Engineer: The target is a putative transcriptional regulator from Bacillota: MTRHKRERFKQLRRAYGTQDKVGAAVGVTGTMIRYIENGNATPSGKLMLKLSFLFDTPVNELFPDVEMEAQSEAVLDALR

The starting antibody Fv, numbered sequentially along each chain, is: VH: EVQLQQSGADLVKPGASVKLSCTASGFTFTYRNMHWVKQRPEQGLEWIGRINPLLGDTKYDPKFQGKATITTDTSSNTAYLQLSSLTSEDTAVYYCASILFTFGYQSEYWGQGTSVTVSS VL: DIQMTQSPASLSASVGETVTITCRASGNIGSSLAWYQQKQGKSPQLLVYSASKLADGVPSRFSGSGSGTQYSLKINSLQPEDFGSYYCQHQYDKPWTFGGGTKLEIK

In silico complex, binder last:
């Protein structure tokens, strides 16, 4: 059983709007946002950065349960 | 080389409006949020608000609701701050700042500031 | 909205001394706190983010600490280039409010 590890994500999502609204903003379904928020899915690196950008919040704060390599400006440039 | 180049100093009359610009180069404009910060003479920094240039989504400090409007033109990599109904309290230096959070890291670029003077 | 109370408003210290500037948040900000240095006539520069992480190029004599509602910036072994103004800013919820600032003068 996965503990609910993404409480900051849920807080910021609620302050932004519905799961459908967040999904529309980052190009996924509200159902996908629900899965991500509840710890049932881990977004791609690109989606993590879009969510970080949307919420003005570091990726490691949104996804404390995920270990990843540090990201850089070069990775963001590659998303063009 | 990253640059945020702000528009030049402005002297304006009370009741008028002014539109300040901040032009970015050296990074992808739509992948970083643009913030505006006010600094009155001999006073501290005040966060005005920010815009997500990709989505157009804005957030403002309530103190600046109705005073400030932040917009972007992505074709020219430029953010704007419009200030309306100017009073002497709007006399300040205004900074733009491009702020990005990455995994465990915060990256910031700041413009040089634009001085606005409101005088009768 | 979360307000930041920064102290002291000003201080004077000699080169080589250690100073501490504090900020208190009116609510828990989860270590989402930045410290900025602003030299006269210049734009603010990021010193510390996430309460304790040094920005690139910042000397190790600067350190940030704190959690919850209480935060500090410590400057060890003051250098002449450290004079100027210092601001905390929480980055937890919008609006991202600044502290009132601290003007540091070097004797």
């Amino acid at each position: 059983m996965t503990r609910h590890k993404r409480e900051r994500f849920k807080q910021l999502r609620r302050a932004y709007g519905t799961q459908d609204k967040v999904g529309a903003a980052v190009g996924v379904t509200g159902t996908m946002i629900r899965y991500i928020e509840n710890g049932n899915a881990t977004p791609s690196g690109k989606l993590m950065l879009k969510l970080s950008f949307l919420f003005d919040t570091p990726v490691n704060e949104l996804f404390p349960d995920v270990e990843m390599e540090a990201q850089s400006e070069a990775v963001l440039d590659a998303l063009r | 080389e990253v640059q945020l180049q702000q528009s030049g100093a402005d002297l304006v009359k009370p009741g008028a409006s002014v539109k300040l610009s901040c032009t970015a180069s050296g990074f992808t404009f739509t992948y970083r949020n643009m913030h505006w910060v006010k600094q009155r003479p001999e006073q501290g920094l005040e966060w005005i608000g920010r815009i997500n240039p990709l989505l157009g989504d804005t957030k403002y400090d309530p103190k600046f609701q109705g005073k400030a409007t932040i917009t972007t033109d992505t074709s020219s990599n430029t953010a704007y701050l419009q200030l309306s109904s100017l009073t002497s309290e709007d006399t300040a230096v205004y900074y733009c700042a491009s702020i990005l959070f990455t995994f465990g890291y915060q990256s910031e670029y700041w413009g040089q500031g634009t001085s606005v003077t409101v005088s009768s | 909205d979360i307000q930041m109370t920064q102290s002291p408003a000003s201080l004077s210290a000699s080169v080589g001394e250690t100073v501490t500037i504090t900020c208190r948040a009116s609510g828990n900000i989860g270590s989402s706190l930045a410290w900025y240095q602003q030299k006269q006539g210049k734009s603010p520069q990021l010193l510390v983010y996430s309460a304790s992480k040094l920005a690139d190029g910042v000397p190790s004599r600067f350190s940030g600490s704190g959690s919850g509602t209480q935060y500090s910036l410590k400057i060890n072994s003051l250098q002449p280039e450290d004079f100027g103004s210092y601001y905390c800013q929480h980055q937890y919820d919008k609006p991202w409010t600044f502290g009132g600032g601290t003007k540091l003068e070097i004797k």

Analyst: Every structure and outcome here is a computational prediction, judged at the binding interface rather than measured.

Engineer: What happens with heavy-chain N33Y and F101P?

Analyst: Predicted affinity decreases sharply, and no reliable pose emerges. In the parent sequence, N33 hydrogen-bonds to target D56 and the F53 backbone, while F101 covers target D56, T57 and P58 and bonds through its backbone to S52. Tyrosine may crowd the first site and proline distort the loop at the second.

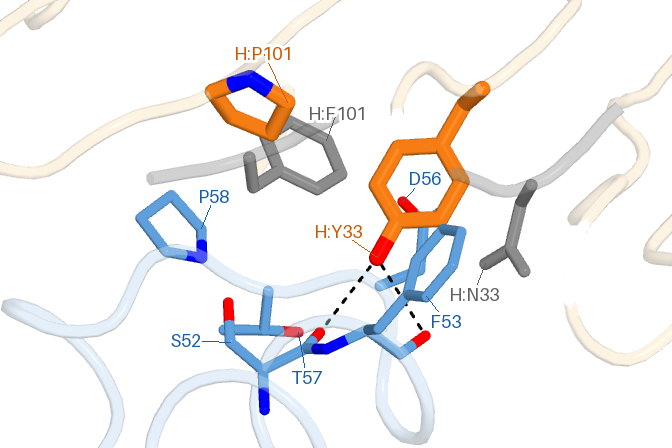
Heavy-chain N33Y and F101P near target S52, F53 and D56, with old side chains gray, new ones orange and target residues blue. Only one of the repeated predictions is pictured each time, with dashes for its possible hydrogen bonds; the discussion ignores those that don't recur across predictions.

Engineer: And heavy-chain T30V and Y31V with light-chain Y92L?

Analyst: The modelled interface deteriorates badly, leaving placement uncertain. T30 only grazes target F53, but Y31 rests on target L79 and Y92 on target R8. Shrinking both aromatics may remove needed packing.

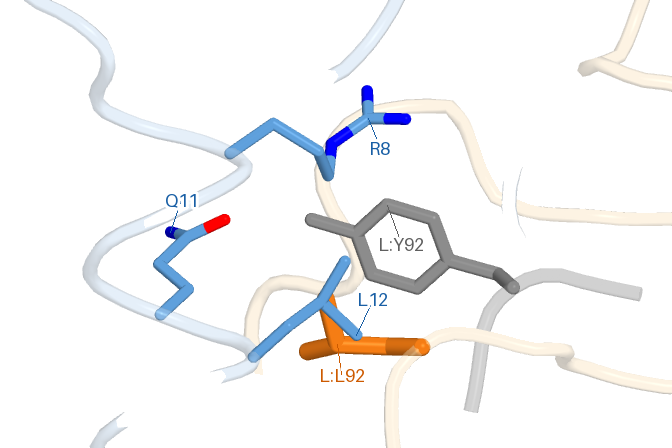
Light-chain Y92L beside target R8, Q11 and L12.

Engineer: What about heavy-chain L55I alone?

Analyst: It outperforms in silico and becomes the parent sequence. This CDR-H2 leucine packs against target A25, whereas isoleucine just brushes Y16, A25 and L54. Heavy-chain R50 gains a hydrogen bond to the target L54 backbone, which may outweigh packing lost at heavy-chain L54 and L100.

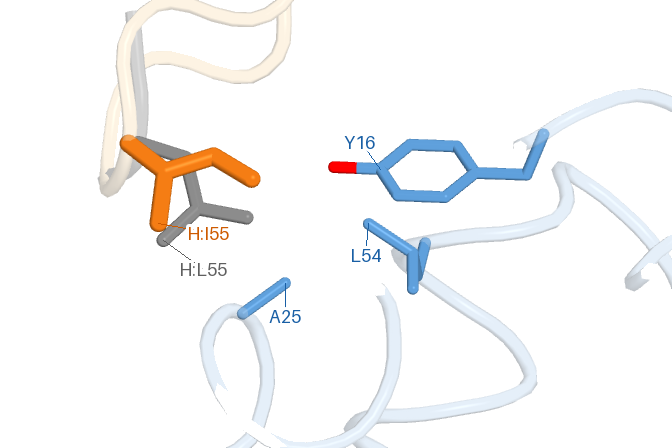
Heavy-chain L55I among target Y16, A25 and L54.

Engineer: How does heavy-chain F103L do?

Analyst: The modelled interaction gets weaker. In CDR-H3, phenylalanine spans target M48, V59, M68, Q71 and V75, while leucine keeps only V59. In this setting it seems to underfill a largely hydrophobic patch.

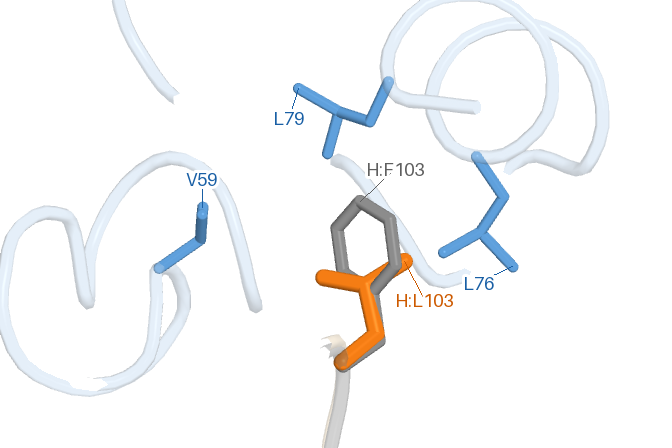
Heavy-chain F103L near target V59, L76 and L79, with the old binder laid onto the new pose.

Engineer: Suppose we combine heavy-chain N52Y, I55F and G104Y?

Analyst: This mutant underperforms in silico. Light touches give way to packing, Y52 on target F53 and L54 and F55 on target A25 and V26, while Y104 merely grazes target E67. The added contacts don't explain the decline.

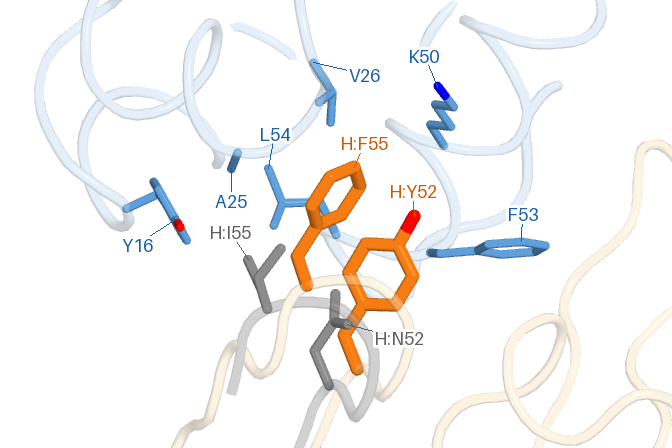
Heavy-chain I55F and N52Y near target A25, V26, F53 and L54.

Engineer: And heavy-chain I55L, F101Y and F103L?

Analyst: Predicted affinity increases, and all three changes carry forward. The restored L55 now packs against target K50 and L54, Y101 narrows its contact to target P58, and L103 settles on helical target residues S72, V75 and L76. Heavy-chain N52 also gains a hydrogen bond to the target F53 backbone. Since F103L does worse alone, its effect appears to depend on the accompanying changes.

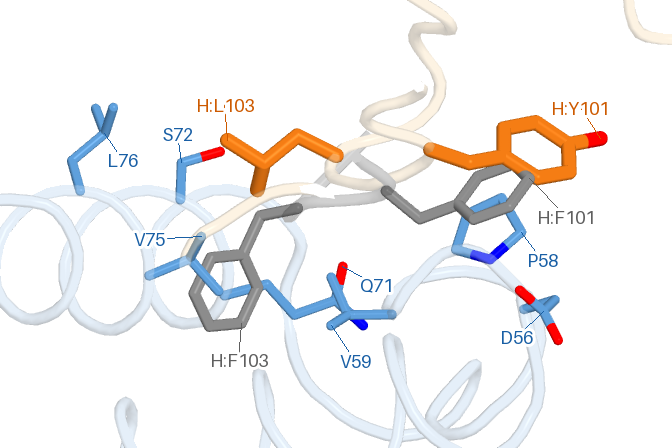
Heavy-chain F103L and F101Y near target P58, S72, V75 and L76.

Engineer: What do heavy-chain L54F, K59G and Y101F do?

Analyst: The modelled interaction gets much weaker, and the pose shifts. F54 keeps target F53 but loses K50, and glycine gives up the lysine's contact with target Y16. Although F101 regains target D56 and T57, heavy-chain R50 loses its packing on target D56 and its bond to the L54 backbone.

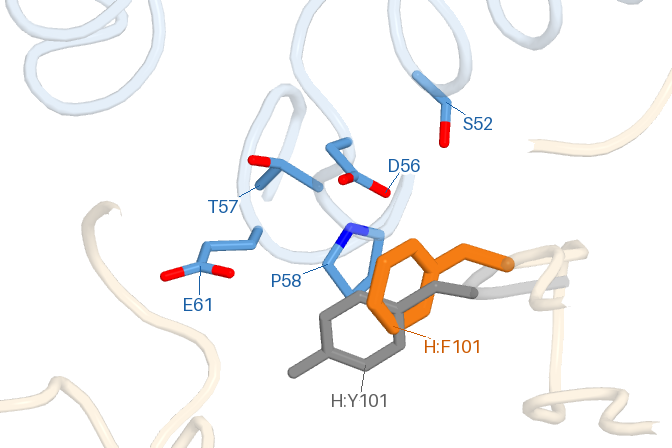
Heavy-chain Y101F beside target D56, T57 and P58.

Engineer: How about heavy-chain L55D and Y101F with light-chain Y92F?

Analyst: There is a large decrease in predicted affinity. D55 trades packing on target K50 and L54 for a hydrogen bond to Y16, while F92 preserves the contacts with target R8. F101 again spreads over target D56 and T57, and heavy-chain R50 suffers the same losses. That repetition suggests the hydroxyl at 101 matters, though no mutant isolates it.

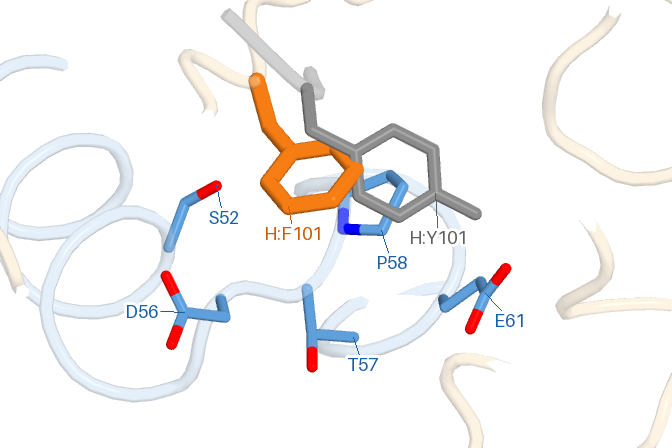
Heavy-chain Y101F near target S52, D56 and P58.

Engineer: What if the only change is heavy-chain Y101K?

Analyst: The modelled interface deteriorates. Lysine still lies against target P58, but a flexible, charged chain probably fits proline less well than a flat aromatic ring does.

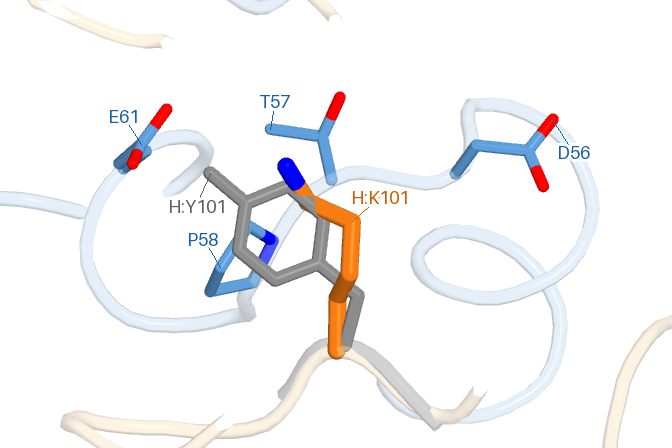
Heavy-chain Y101K beside target P58 and E61.

Engineer: And heavy-chain N33K and R50Y with light-chain K94Y?

Analyst: It underperforms heavily in silico, with no dependable pose. All three original residues engage target D56, N33 by a hydrogen bond and R50 and K94 by salt bridges. A new lysine at 33 apparently cannot replace that arrangement.

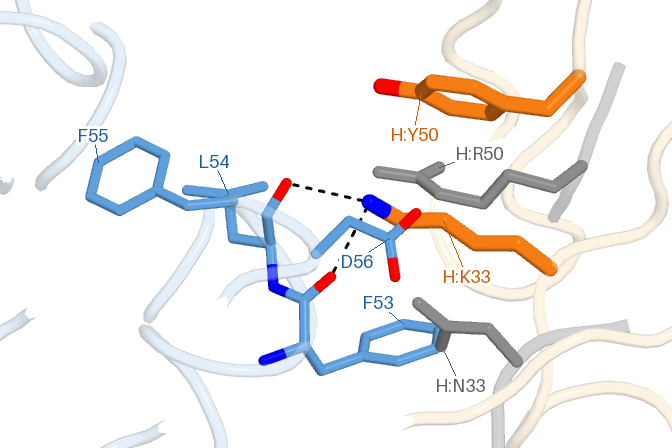
Heavy-chain N33K and R50Y near target F53, L54 and D56.

Engineer: What comes of heavy-chain D57W?

Analyst: Predicted affinity decreases steeply, and the binder cannot be placed with confidence. This CDR-H2 aspartate hydrogen-bonds to target Y16 and nestles against Y16 and L54. Tryptophan removes the acceptor and is probably too bulky.

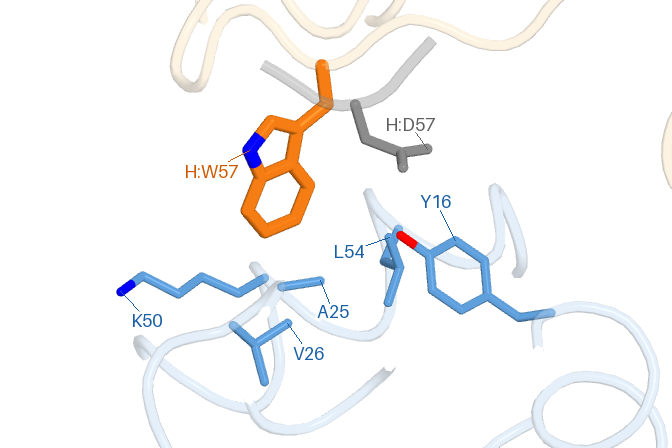
Heavy-chain D57W near target Y16 and L54.

Engineer: Take heavy-chain Y31F and L55Y with light-chain Y92P.

Analyst: The modelled interaction gets far weaker, without a trustworthy pose. The changes disturb Y31 on target L79, L55 on target K50 and L54, and Y92 on target R8. Proline could reshape the backbone that bonds to R8, but the effects cannot be separated.

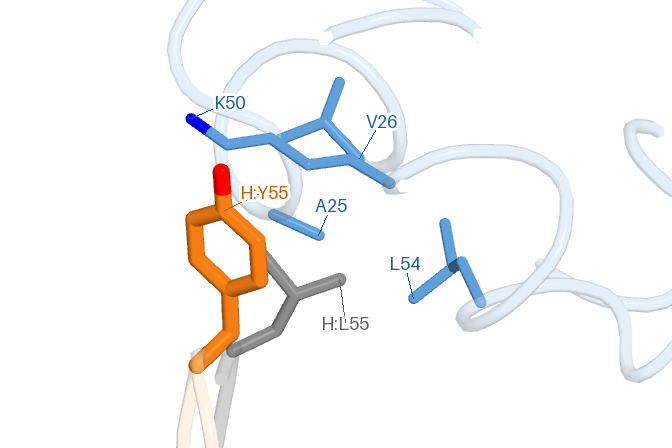
Heavy-chain L55Y near target K50 and L54, with the mutant laid onto the parent sequence's pose.

Engineer: What about heavy-chain Y31M and T102K?

Analyst: Predicted affinity is about level, so the parent sequence stays. The pose shifts, with M31 meeting target F53 instead of L79, and K102, like threonine, only skimming target L49 and V59. Heavy-chain H35 gains a hydrogen bond to target D56, perhaps offsetting bonds lost by heavy-chain R50 and N52.

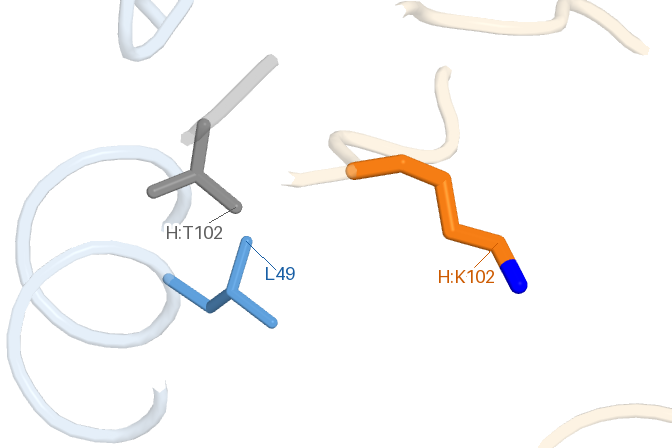
Heavy-chain T102K near target L49, with the old binder laid onto the new pose.

Engineer: And heavy-chain N33I and L103T with light-chain Y92D?

Analyst: The modelled interface deteriorates severely, and the pose is unresolved. Isoleucine cannot make the side-chain hydrogen bonds N33 offers target F53 and D56. Threonine brings less hydrophobic surface to target V75 and L76, and aspartate removes the ring lying on target R8. Any of these could contribute.

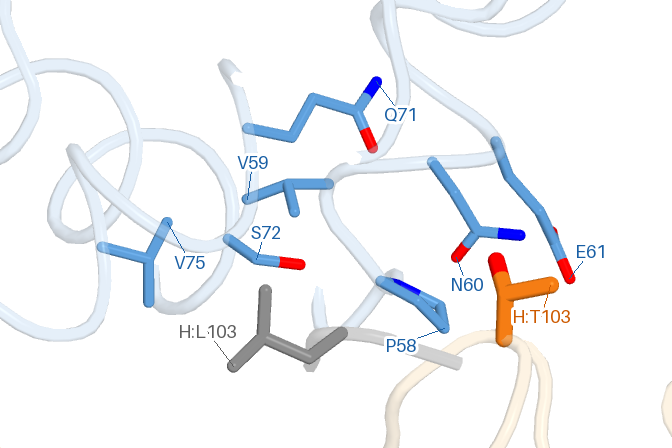
Heavy-chain L103T near target S72 and V75, with the mutant laid onto the parent sequence's pose.

Engineer: How do heavy-chain K59S and G104I fare?

Analyst: They underperform by a wide margin in silico. Serine loses the lysine's packing on target Y16, and I104 grazes target L76 where glycine grazed N60. Neighbouring heavy-chain L103 leaves target V75 for N60, hinting that a branched residue at 104 rearranges the loop.

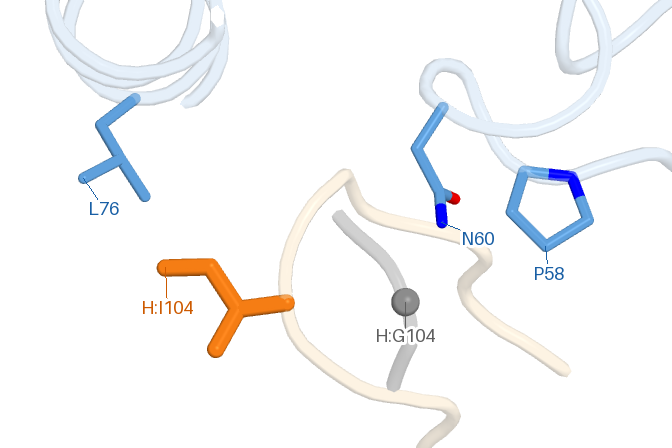
Heavy-chain G104I near target N60 and L76.

Engineer: What happens with heavy-chain N52A and Q106Y?

Analyst: The modelled interaction gets much stronger, and both changes join the parent sequence. Alanine gives up the asparagine's hydrogen bond to the target F53 backbone, but heavy-chain R50 now makes one. Heavy-chain L55 adds packing on target F53, and light-chain K94 bonds to the target L54 backbone. The smaller residue may let its neighbours approach. Position 106 has no steady contact before or after, yet an indirect contribution remains possible.

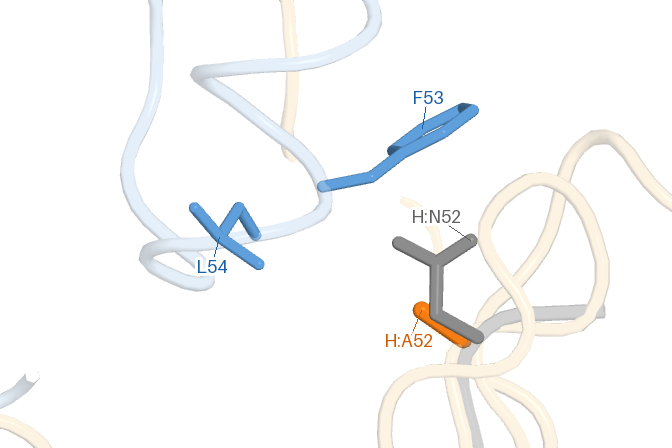
Heavy-chain N52A beside target F53 and L54.

Engineer: And heavy-chain K59D with L103P?

Analyst: Predicted affinity decreases. Aspartate hardly reaches target Y16, where lysine packs. Proline contacts target V59, Q71, S72 and V75 but loses L76, and heavy-chain T102 loses its backbone bond to target V59, possibly because proline constrains the loop. Heavy-chain R50 also loses its bond to target F53.

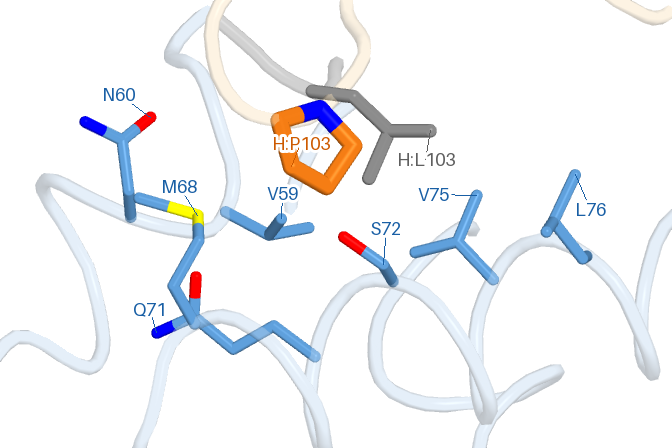
Heavy-chain L103P near target V59, V75 and L76.

Engineer: Which design is best overall?

Analyst: The one carrying heavy-chain N52A, F101Y, F103L and Q106Y. It far outperforms the start in silico, with a confidently predicted interface: VH: EVQLQQSGADLVKPGASVKLSCTASGFTFTYRNMHWVKQRPEQGLEWIGRIAPLLGDTKYDPKFQGKATITTDTSSNTAYLQLSSLTSEDTAVYYCASILYTLGYYSEYWGQGTSVTVSS VL: DIQMTQSPASLSASVGETVTITCRASGNIGSSLAWYQQKQGKSPQLLVYSASKLADGVPSRFSGSGSGTQYSLKINSLQPEDFGSYYCQHQYDKPWTFGGGTKLEIK

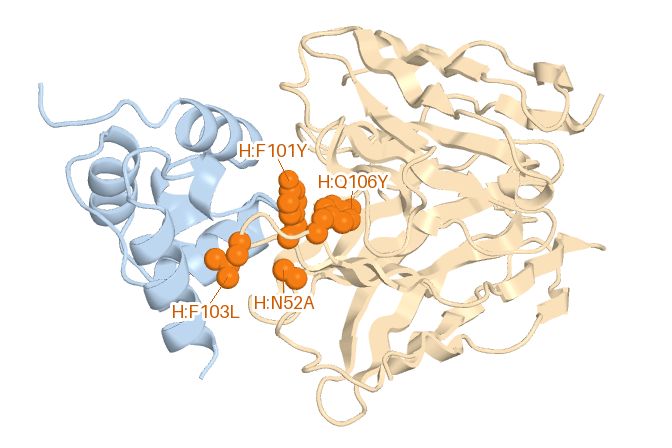
The final complex, with the target pale blue, the binder pale orange and changed side chains as orange spheres.

Engineer: So what does this target want from a binder?

Analyst: The predictions favor a polar network around target D56 and the F53 and L54 backbone, supplied by heavy-chain N33 and R50 and light-chain K94. Beside it, they favor hydrophobic heavy-chain L54 and L55 against target F53, and a small residue at heavy-chain 52, though alanine appears only together with Q106Y.

In CDR-H3, they favor tyrosine at 101 on target P58, paired with leucine at 103 on target V75 and L76. Around the edges, they favor heavy-chain D57 and K59 against target Y16, and light-chain Y92 on target R8.

They argue against bulk at heavy-chain 57 and lysine at 101. Less certainly, because those changes come in groups, they disfavor replacing the partners of target D56, shortening heavy-chain K59, enlarging heavy-chain G104 or putting proline into the contacting loops.